The target was the RNA polymerase sigma-70 factor from Sphingobacteriaceae, possibly a single domain of it.

Target sequence: MSSYSVLTDSELVVLLRGSNTAAYTQIYTRHWSALYRSAYNVLRDEAATLDVLQEVFAWIWSNRENFHVDNLRAYLYAAVRFKVANALREGKARSGFFTALEQISGHEPGFSDETLELKELKNVIAEFTRSLPEKAREVFRLSRYEQLSNKEIASRLDISEKTVENHMTSTLKKLRVTLSRLSAYMIFF

Starting binder sequence: REELKAIKDFLSDFFFELLISSDKPISDEQLEKFFSKEDYMNKNPDKITIEDLKDLIRFIPELQ

Predicted starting complex, target first:
């Protein structure tokens, strides 16, 4: 165990290809905590996070003989990213996006003690919230949190699939615009 | 305090929505920088500052 802890990731991958269980264990031990935290910070669900990590490492073991990577750490983060996205699409998503949005956009007049920077951040987020029609918010929620297809959403809301597509496209465009405004604001400061 | 944490949570959720809707791949370096900063803020919620939020936003890939 301690002798494997001094090996580089590249060296561990070579040993892994030879079915070395100690090298596999060292890869797991070395990287698990950072990957867990990365996935949990998005999923906010311990069971879903453990499922993602188990899938990543189980796949690596199963395919170990052909496992060739130049940068193991980068590969592991990318693999976790794809599994997190997949888990969220399957309805394992946090339900917190609109909760956080409502907390920020629930208009209490800003205290005079707020920094100018904080006020501007809240204003950008509040403007985003006002730009979302109620139907578009419901479509977005059903698509992202309940993982319904456009056809299923259309049936559920008694609207056309085209209308569902239009709502999703418009909402995603507004999200990208809002992010661009936040980033432009932060570059200034 | 509570407002800064709420904004941090909102920014984290924004990054997540970009991640799952991505037409453009996010680099492993950008992922690492973003989640490392977010992890620090989660461990130290009482110490979150405006500068921490600025740093978090700088790591979002749509800044490219």
């Amino acid at each position: 165990m301690s002798s494997y802890s001094v090996l580089t990731d590249s060296e561990l991958v070579v040993l892994l290809r030879g079915s070395n269980t100690a090298a596999y264990t060292q890869i797991y031990t070395r990287h698990w905590s950072a990957l867990y935290r990365s996935a949990y910070n998005v999923l906010r669900d311990e069971a879903a996070t453990l499922d993602v990590l188990q899938e990543v490492f189980a796949w690596i073991w199963s395919n170990r003989e052909n496992f060739h990577v130049d940068n193991l750490r980068a590969y592991l983060y990318a693999a976790v990213r794809f599994k997190v996205a997949n888990a969220l699409r399957e309805g394992k998503a946090r339900s917190g996006f609109f909760t956080a949005l409502e907390q920020i956009s629930g208009h209490e007049p800003g205290f005079s003690d707020e920094t100018l920077e904080l006020k501007e951040l809240k204003n950008v987020i509040a403007e985003f919230t006002r730009s979302l029609p109620e139907k578009a918010r419901e479509v977005f929620r059903l698509s992202r949190y309940e993982q319904l297809s456009n056809k299923e959403i259309a049936s559920r809301l008694d609207i056309s699939e085209k209308t569902v597509e239009n709502h999703m496209t418009s909402t995603l465009k507004k999200l990208r615009v809002t992010l661009s405004r936040l980033s432009a604001y932060m570059i200034f400061f | 305090r509570e407002e800064l944490k709420a904004i941090k949570d909102f920014l984290s959720d924004f990054f997540f929505e970009l991640l799952i809707s991505s037409d453009k791949p996010i680099s492993d370096e950008q992922l690492e920088k973003f989640f490392s900063k977010e992890d620090y803020m989660n461990k130290n919620p009482d110490k979150i500052t405006i500068e921490d939020l600025k740093d978090l936003i700088r790591f979002i890939p749509e800044l490219q």

All structures and outcomes described here were computed, and no statement about binding rests on an experiment.

Round 1 introduced I7W/D13W into the binder's first helix. The starting design had no reliable placement on the target, so neither Ile7 nor Asp13 had assignable partners. The modelled interface deteriorated. The variant could not be placed either, leaving no contacts to explain the result.

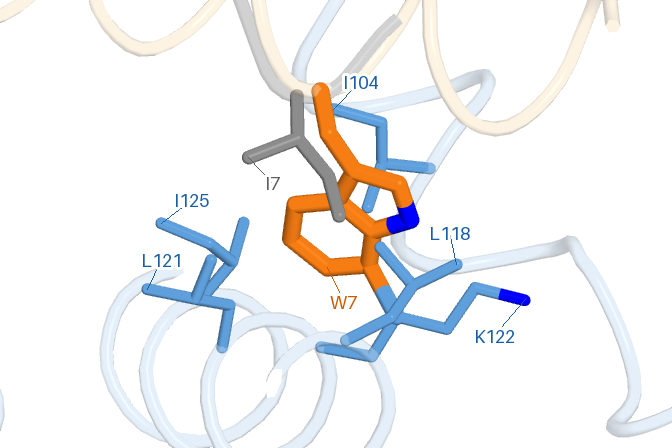
Swap I7W is shown with the old side chain in gray, the new one in orange, and target Ile104, Leu121 and Ile125 among the residues in blue. Only one of the repeated predictions is pictured each time, with dashes for its possible hydrogen bonds; the description keeps to bonds found in a majority of the models.

Round 2 made D13S alone in the starting design, where the partners of Asp13 were unknown. The variant was predicted to bind more weakly. Its placement remained uncertain, so any value of the lost carboxylate could not be traced to a contact.

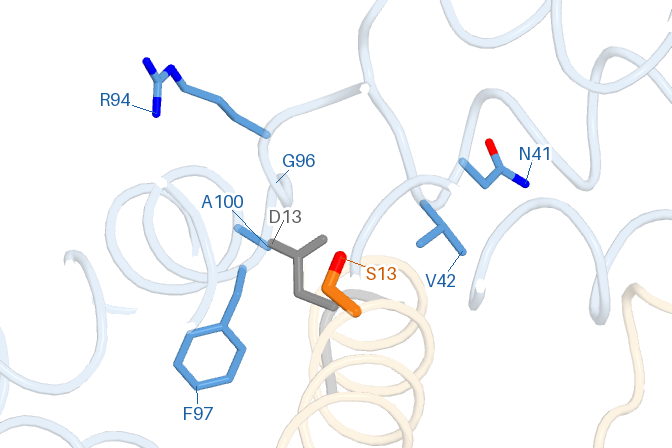
Swap D13S is shown with target Arg94, Gly96 and Phe97.

Round 3 applied E3D/F16Q to the first helix, where Glu3 and Phe16 likewise had no defined contacts. The modelled interface improved, and this variant became the running best. It adopted a definite pose, with binder Asp3 forming a salt bridge to target Lys122, despite the like charge of target Glu114 nearby. Binder Gln16 lay against target Ala78, Arg81 and Phe82. A flexible polar side chain may have suited that partly charged patch better than a ring, but neither swap was tested alone.

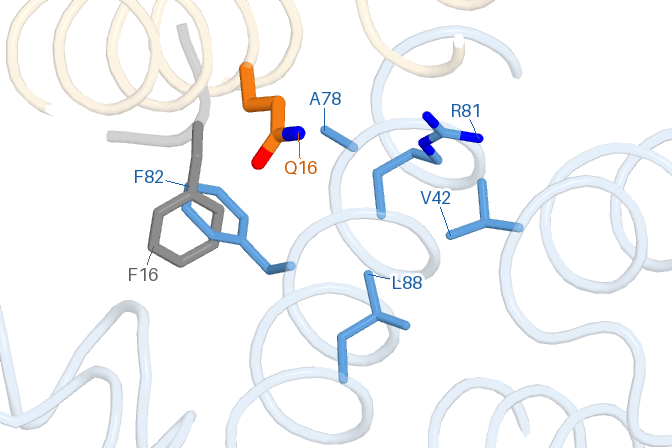
Swap F16Q appears beside target Ala78, Arg81 and Phe82.

In round 4, D3Y/I7R replaced that salt-bridging Asp3 and binder Ile7, which rested on target Ile104 and Ile125. The pair was predicted to destabilize the complex severely. The binder no longer had a dependable pose, plausibly because an ion pair was removed while a charge was introduced at a hydrophobic surface.

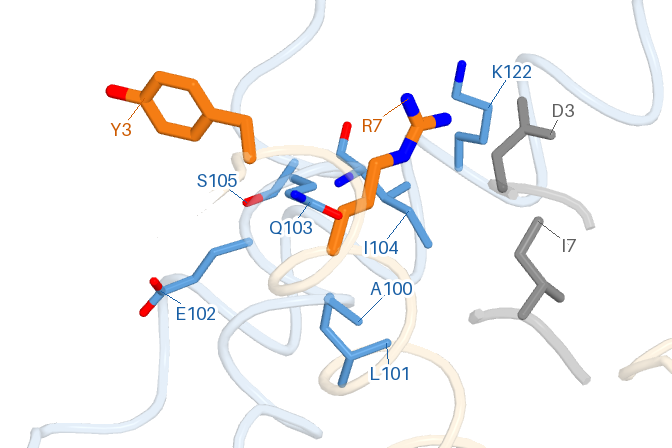
The D3Y/I7R variant is overlaid on the earlier pose, near target Leu101, Ile104 and Lys122.

Round 5 tested L53F in the third helix, where binder Leu53 only grazed target Leu121. Predicted binding was far weaker. The variant could not be positioned reliably, and the small original contact did not explain so large an effect. The ring may have disturbed the binder's own packing.

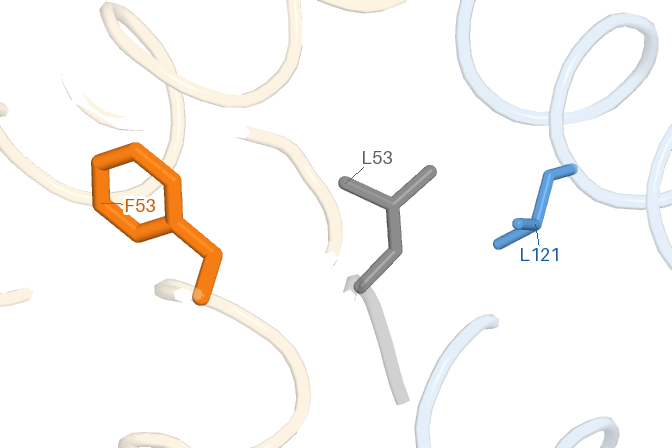
The L53F variant is overlaid on the earlier pose, beside target Leu121.

Round 6 reversed a charge in the second helix with E38K, where binder Glu38 formed a salt bridge to target Arg81. The modelled interface deteriorated. Lys38 found no lasting partner, the pose shifted, and binder Asp13 lost its contacts with target Phe82 and Tyr145. The ion pair had probably helped to orient the binder.

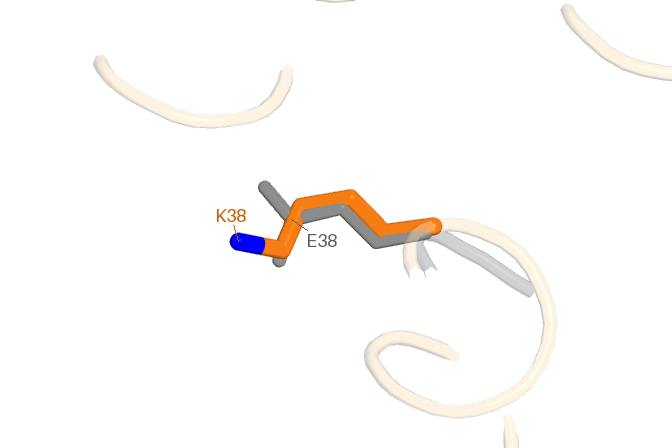
Swap E38K is shown with the old binder laid onto the new pose and no target residue close enough to draw.

Round 7 combined F10M/D13N in the first helix. Binder Phe10 sat among target Phe97, Leu101, Ile125, Phe128 and Thr178, while binder Asp13 touched target Phe82 and Phe97 and hydrogen-bonded to Tyr145. The variant was predicted to bind more weakly. No trustworthy pose remained, and the loss of the ring, the charge or both could have been responsible.

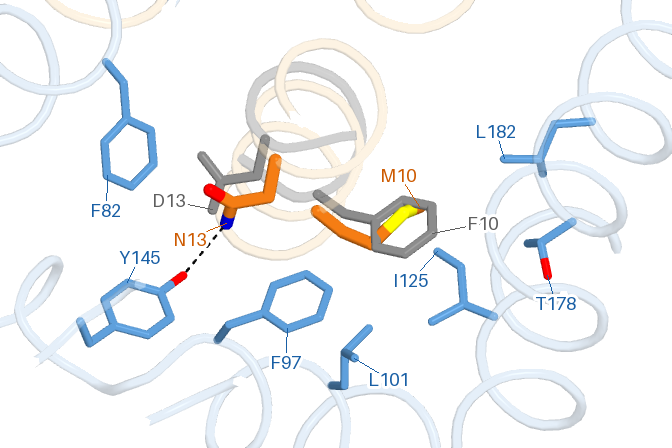
Swaps F10M/D13N appear with target Phe82, Phe97, Ile125 and Tyr145.

Round 8 introduced R1M/F35Y. The binder's terminal Arg1 had no persistent target contact, and its second-helix Phe35 leaned on target Tyr77 and Arg81. The modelled interface improved greatly, and both swaps were carried forward. Met1 also lacked a partner and Tyr35 kept the same two, so local contacts did not explain the gain. Elsewhere, binder Phe14 and Leu18 reached target Thr178 and Leu175, respectively, and binder Ile20 formed a backbone-to-backbone hydrogen bond with target Asn71, while binder Asp13 and Gln16 lost some packing. The first helix may have settled more favorably, though neither swap could be credited alone.

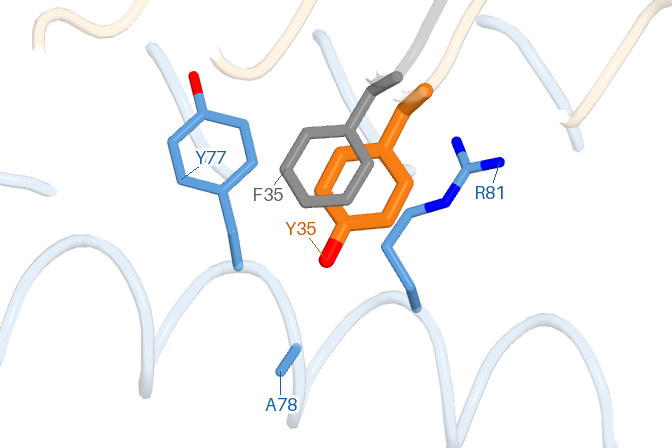
Swap F35Y is shown with target Tyr77, Ala78 and Arg81.

Round 9 made D28N/I57M. In the second helix, binder Asp28 touched target Ala34 and Tyr77 and formed a salt bridge with Arg73; in the third, binder Ile57 met target Leu182, Tyr185 and Met186. The swaps were predicted to destabilize the complex strongly. In a shifted pose, Asn28 had no stable partner and Met57 kept only target Met186. Both the broken ion pair and the reduced hydrophobic packing may have contributed.

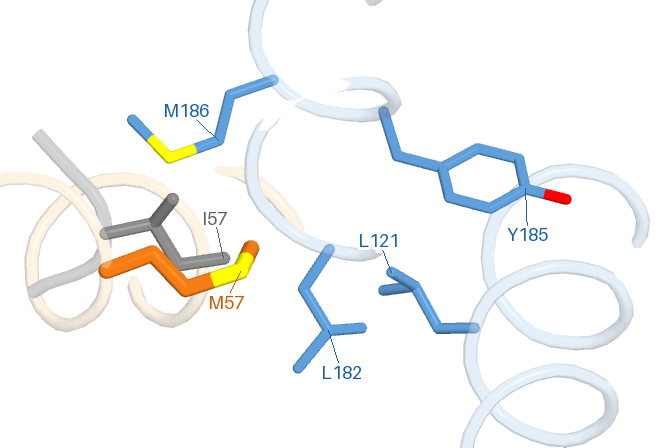
Swap I57M appears among target Leu121, Leu182, Tyr185 and Met186.

In round 10, Q16Y replaced binder Gln16, which by then touched only target Ala78. The modelled interface deteriorated sharply. Tyr16 added contacts with target Arg81 and Phe82, but binder Phe14 lost target Thr178 and Leu182, and binder Leu18 lost target Leu175. A ring here may have levered the helix away from its other partners, consistent with the earlier gain when Phe16 was replaced.

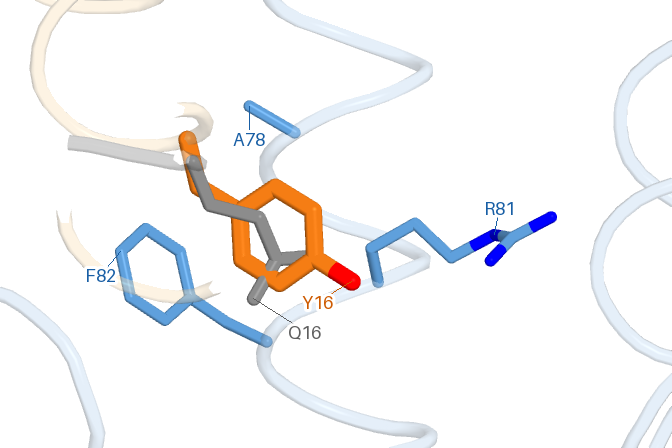
Swap Q16Y is shown beside target Ala78, Arg81 and Phe82.

Round 11 tested L11S at a first-helix leucine that only brushed target Leu182. The variant was predicted to bind much more weakly. Ser11 made no sustained contact, the binder moved, and its Ile7 and Leu18 parted from target Leu121 and Leu175, respectively. Leu11 may have braced the binder's hydrophobic core in a way that a small polar residue could not.

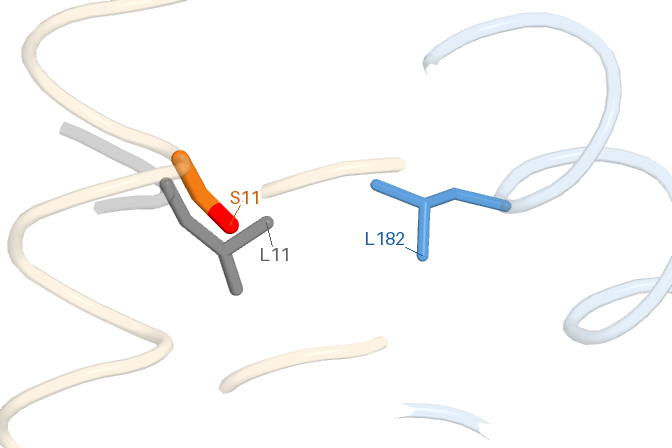
Swap L11S appears next to target Leu182.

Round 12 made I60L in the loop after the third helix, where binder Ile60 lay against target Leu179. The swap was predicted to stabilize the complex and joined the running best. Leu60 kept the same partner. Binder Asp3, Asp13 and Gln16 gained packing against target Lys122, Phe82 and Arg81, respectively, while binder Leu18 and Ile20 gave up contacts. Moving the side chain's branch point may have allowed a better overall fit.

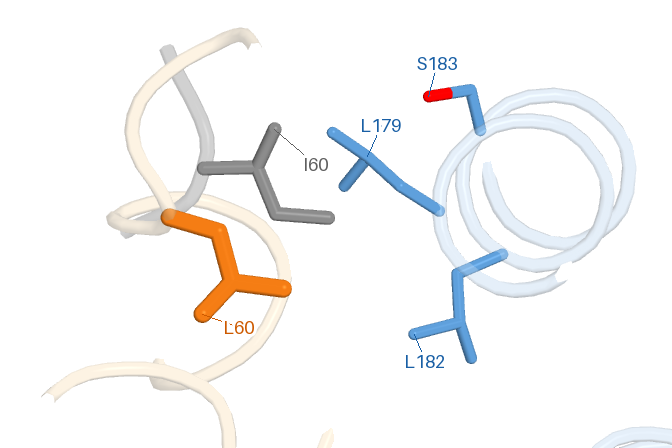
Swap I60L is shown with target Leu179, Leu182 and Ser183.

Round 13 placed D23L in the loop after the first helix, where binder Asp23 made marginal contact with target Asp70. The modelled interface deteriorated markedly. Leu23 formed a backbone hydrogen bond with target Asn71, but binder Gln16 left target Ala78 and Arg81, and binder Asp13 left target Phe82. A hydrophobic residue at this polar edge perhaps altered the loop and the adjoining helix.

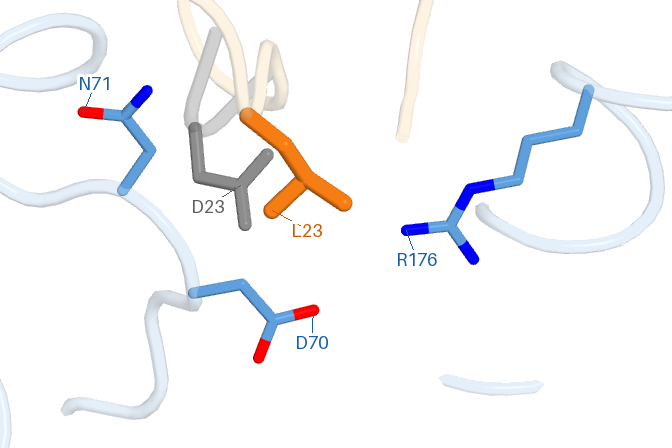
Swap D23L appears near target Asp70, Asn71 and Arg176, with the old binder laid onto the new pose.

Round 14 combined A6I/L63E. Binder Ala6, in the first helix, fitted against target Ala100 and Ile104, and binder Leu63, in the tail, touched target Arg176. Much weaker binding was predicted. Ile6 contacted target Gln103 and Ile104, and Glu63 added a hydrogen bond to target Ser180, but the pose changed and binder Asp13 lost its bond to target Tyr145. The bulkier isoleucine may have displaced the helix, although its effect was not isolated.

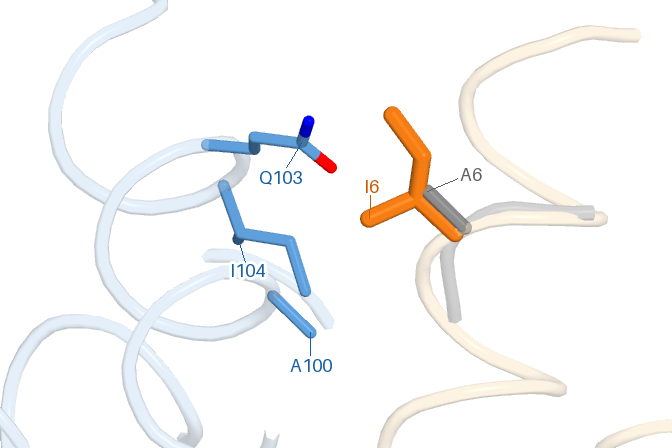
Swap A6I appears near target Ala100, Gln103 and Ile104, with the old binder laid onto the new pose.

In round 15, F10T replaced the binder ring that lay among target Phe97, Ile125 and Phe128. This was predicted to destabilize the complex greatly. Thr10 reached only target Leu101, and binder Asp13 lost its hydrogen bond to the backbone of target Phe97. Threonine was probably too small and polar for this aromatic pocket.

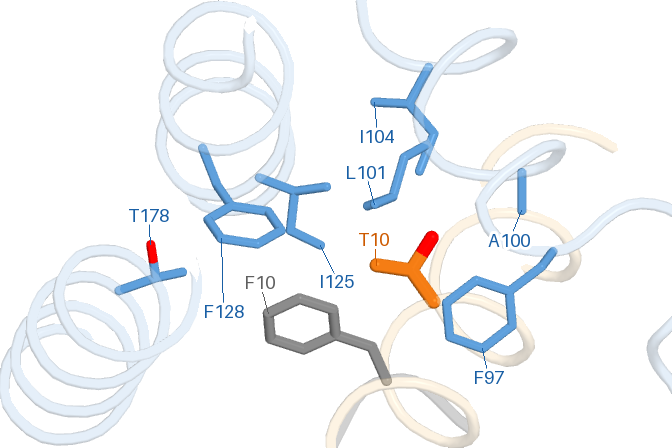
Swap F10T is shown among target Phe97, Leu101, Ile125 and Phe128.

Round 16 tested D13E. Binder Asp13 now formed salt bridges with target Arg89 and Arg94, hydrogen-bonded to target Tyr145 and the Phe97 backbone, and touched target Phe82. The modelled interface deteriorated. Glu13 lay against target Gly96 and Phe97 and kept the Tyr145 bond, but lost both salt bridges and the backbone bond. The extra methylene apparently carried the charge out of position.

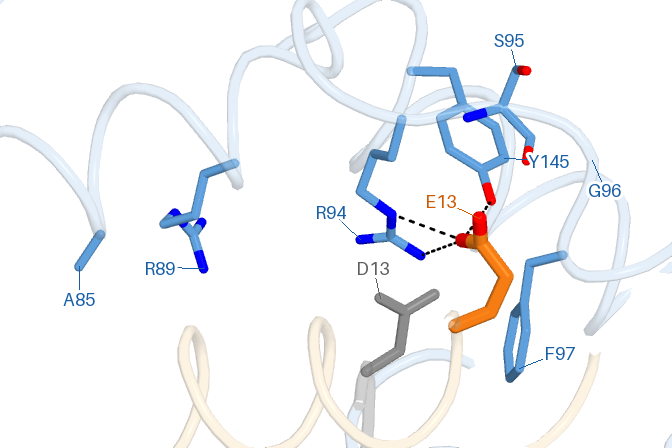
Swap D13E appears with target Arg89, Arg94, Phe97 and Tyr145.

The best design overall came from round 12. It carried R1M/E3D/F16Q/F35Y/I60L and was predicted to bind far more tightly than the start, with a confidently modelled interface.

Final binder sequence: MEDLKAIKDFLSDFFQELLISSDKPISDEQLEKFYSKEDYMNKNPDKITIEDLKDLIRFLPELQ

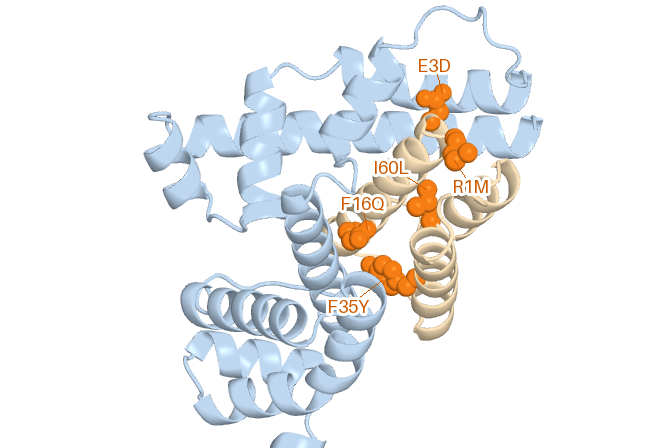
The whole final complex is shown with the target in pale blue, the binder in pale orange and the side chains that differ from the start as orange spheres.

The predictions favored a binder whose first helix presented a hydrophobic face: aromatic Phe10 against target Phe97, Ile125 and Phe128, aliphatic Ile7 against target Leu121 and Ile125, and small Ala6 and supporting Leu11 alongside. Binder Phe14, Ile57 and Leu60 extended this surface over target Leu179, Leu182 and Met186, while binder Tyr35 covered target Tyr77 and Arg81.

Around that core, the models favored acids facing the target's basic residues. Binder Asp13 paired with target Arg89 and Arg94, binder Glu38 with target Arg81, binder Asp28 with target Arg73, binder Asp3 with target Lys122, and binder Glu17 with target Arg144. Binder Phe14 and Glu17 were never varied, and positions 3, 6, 7, 28, 35 and 57 changed only in paired swaps, so their preferences were less certain.

On the binder, the predictions argued against a ring in place of Gln16 or Leu53, small polar residues at 10 or 11, leucine at 23, a positive charge at 38, and even the conservative replacement of Asp13 by glutamate. Added local contacts did not help when they came at the expense of the first helix's overall fit.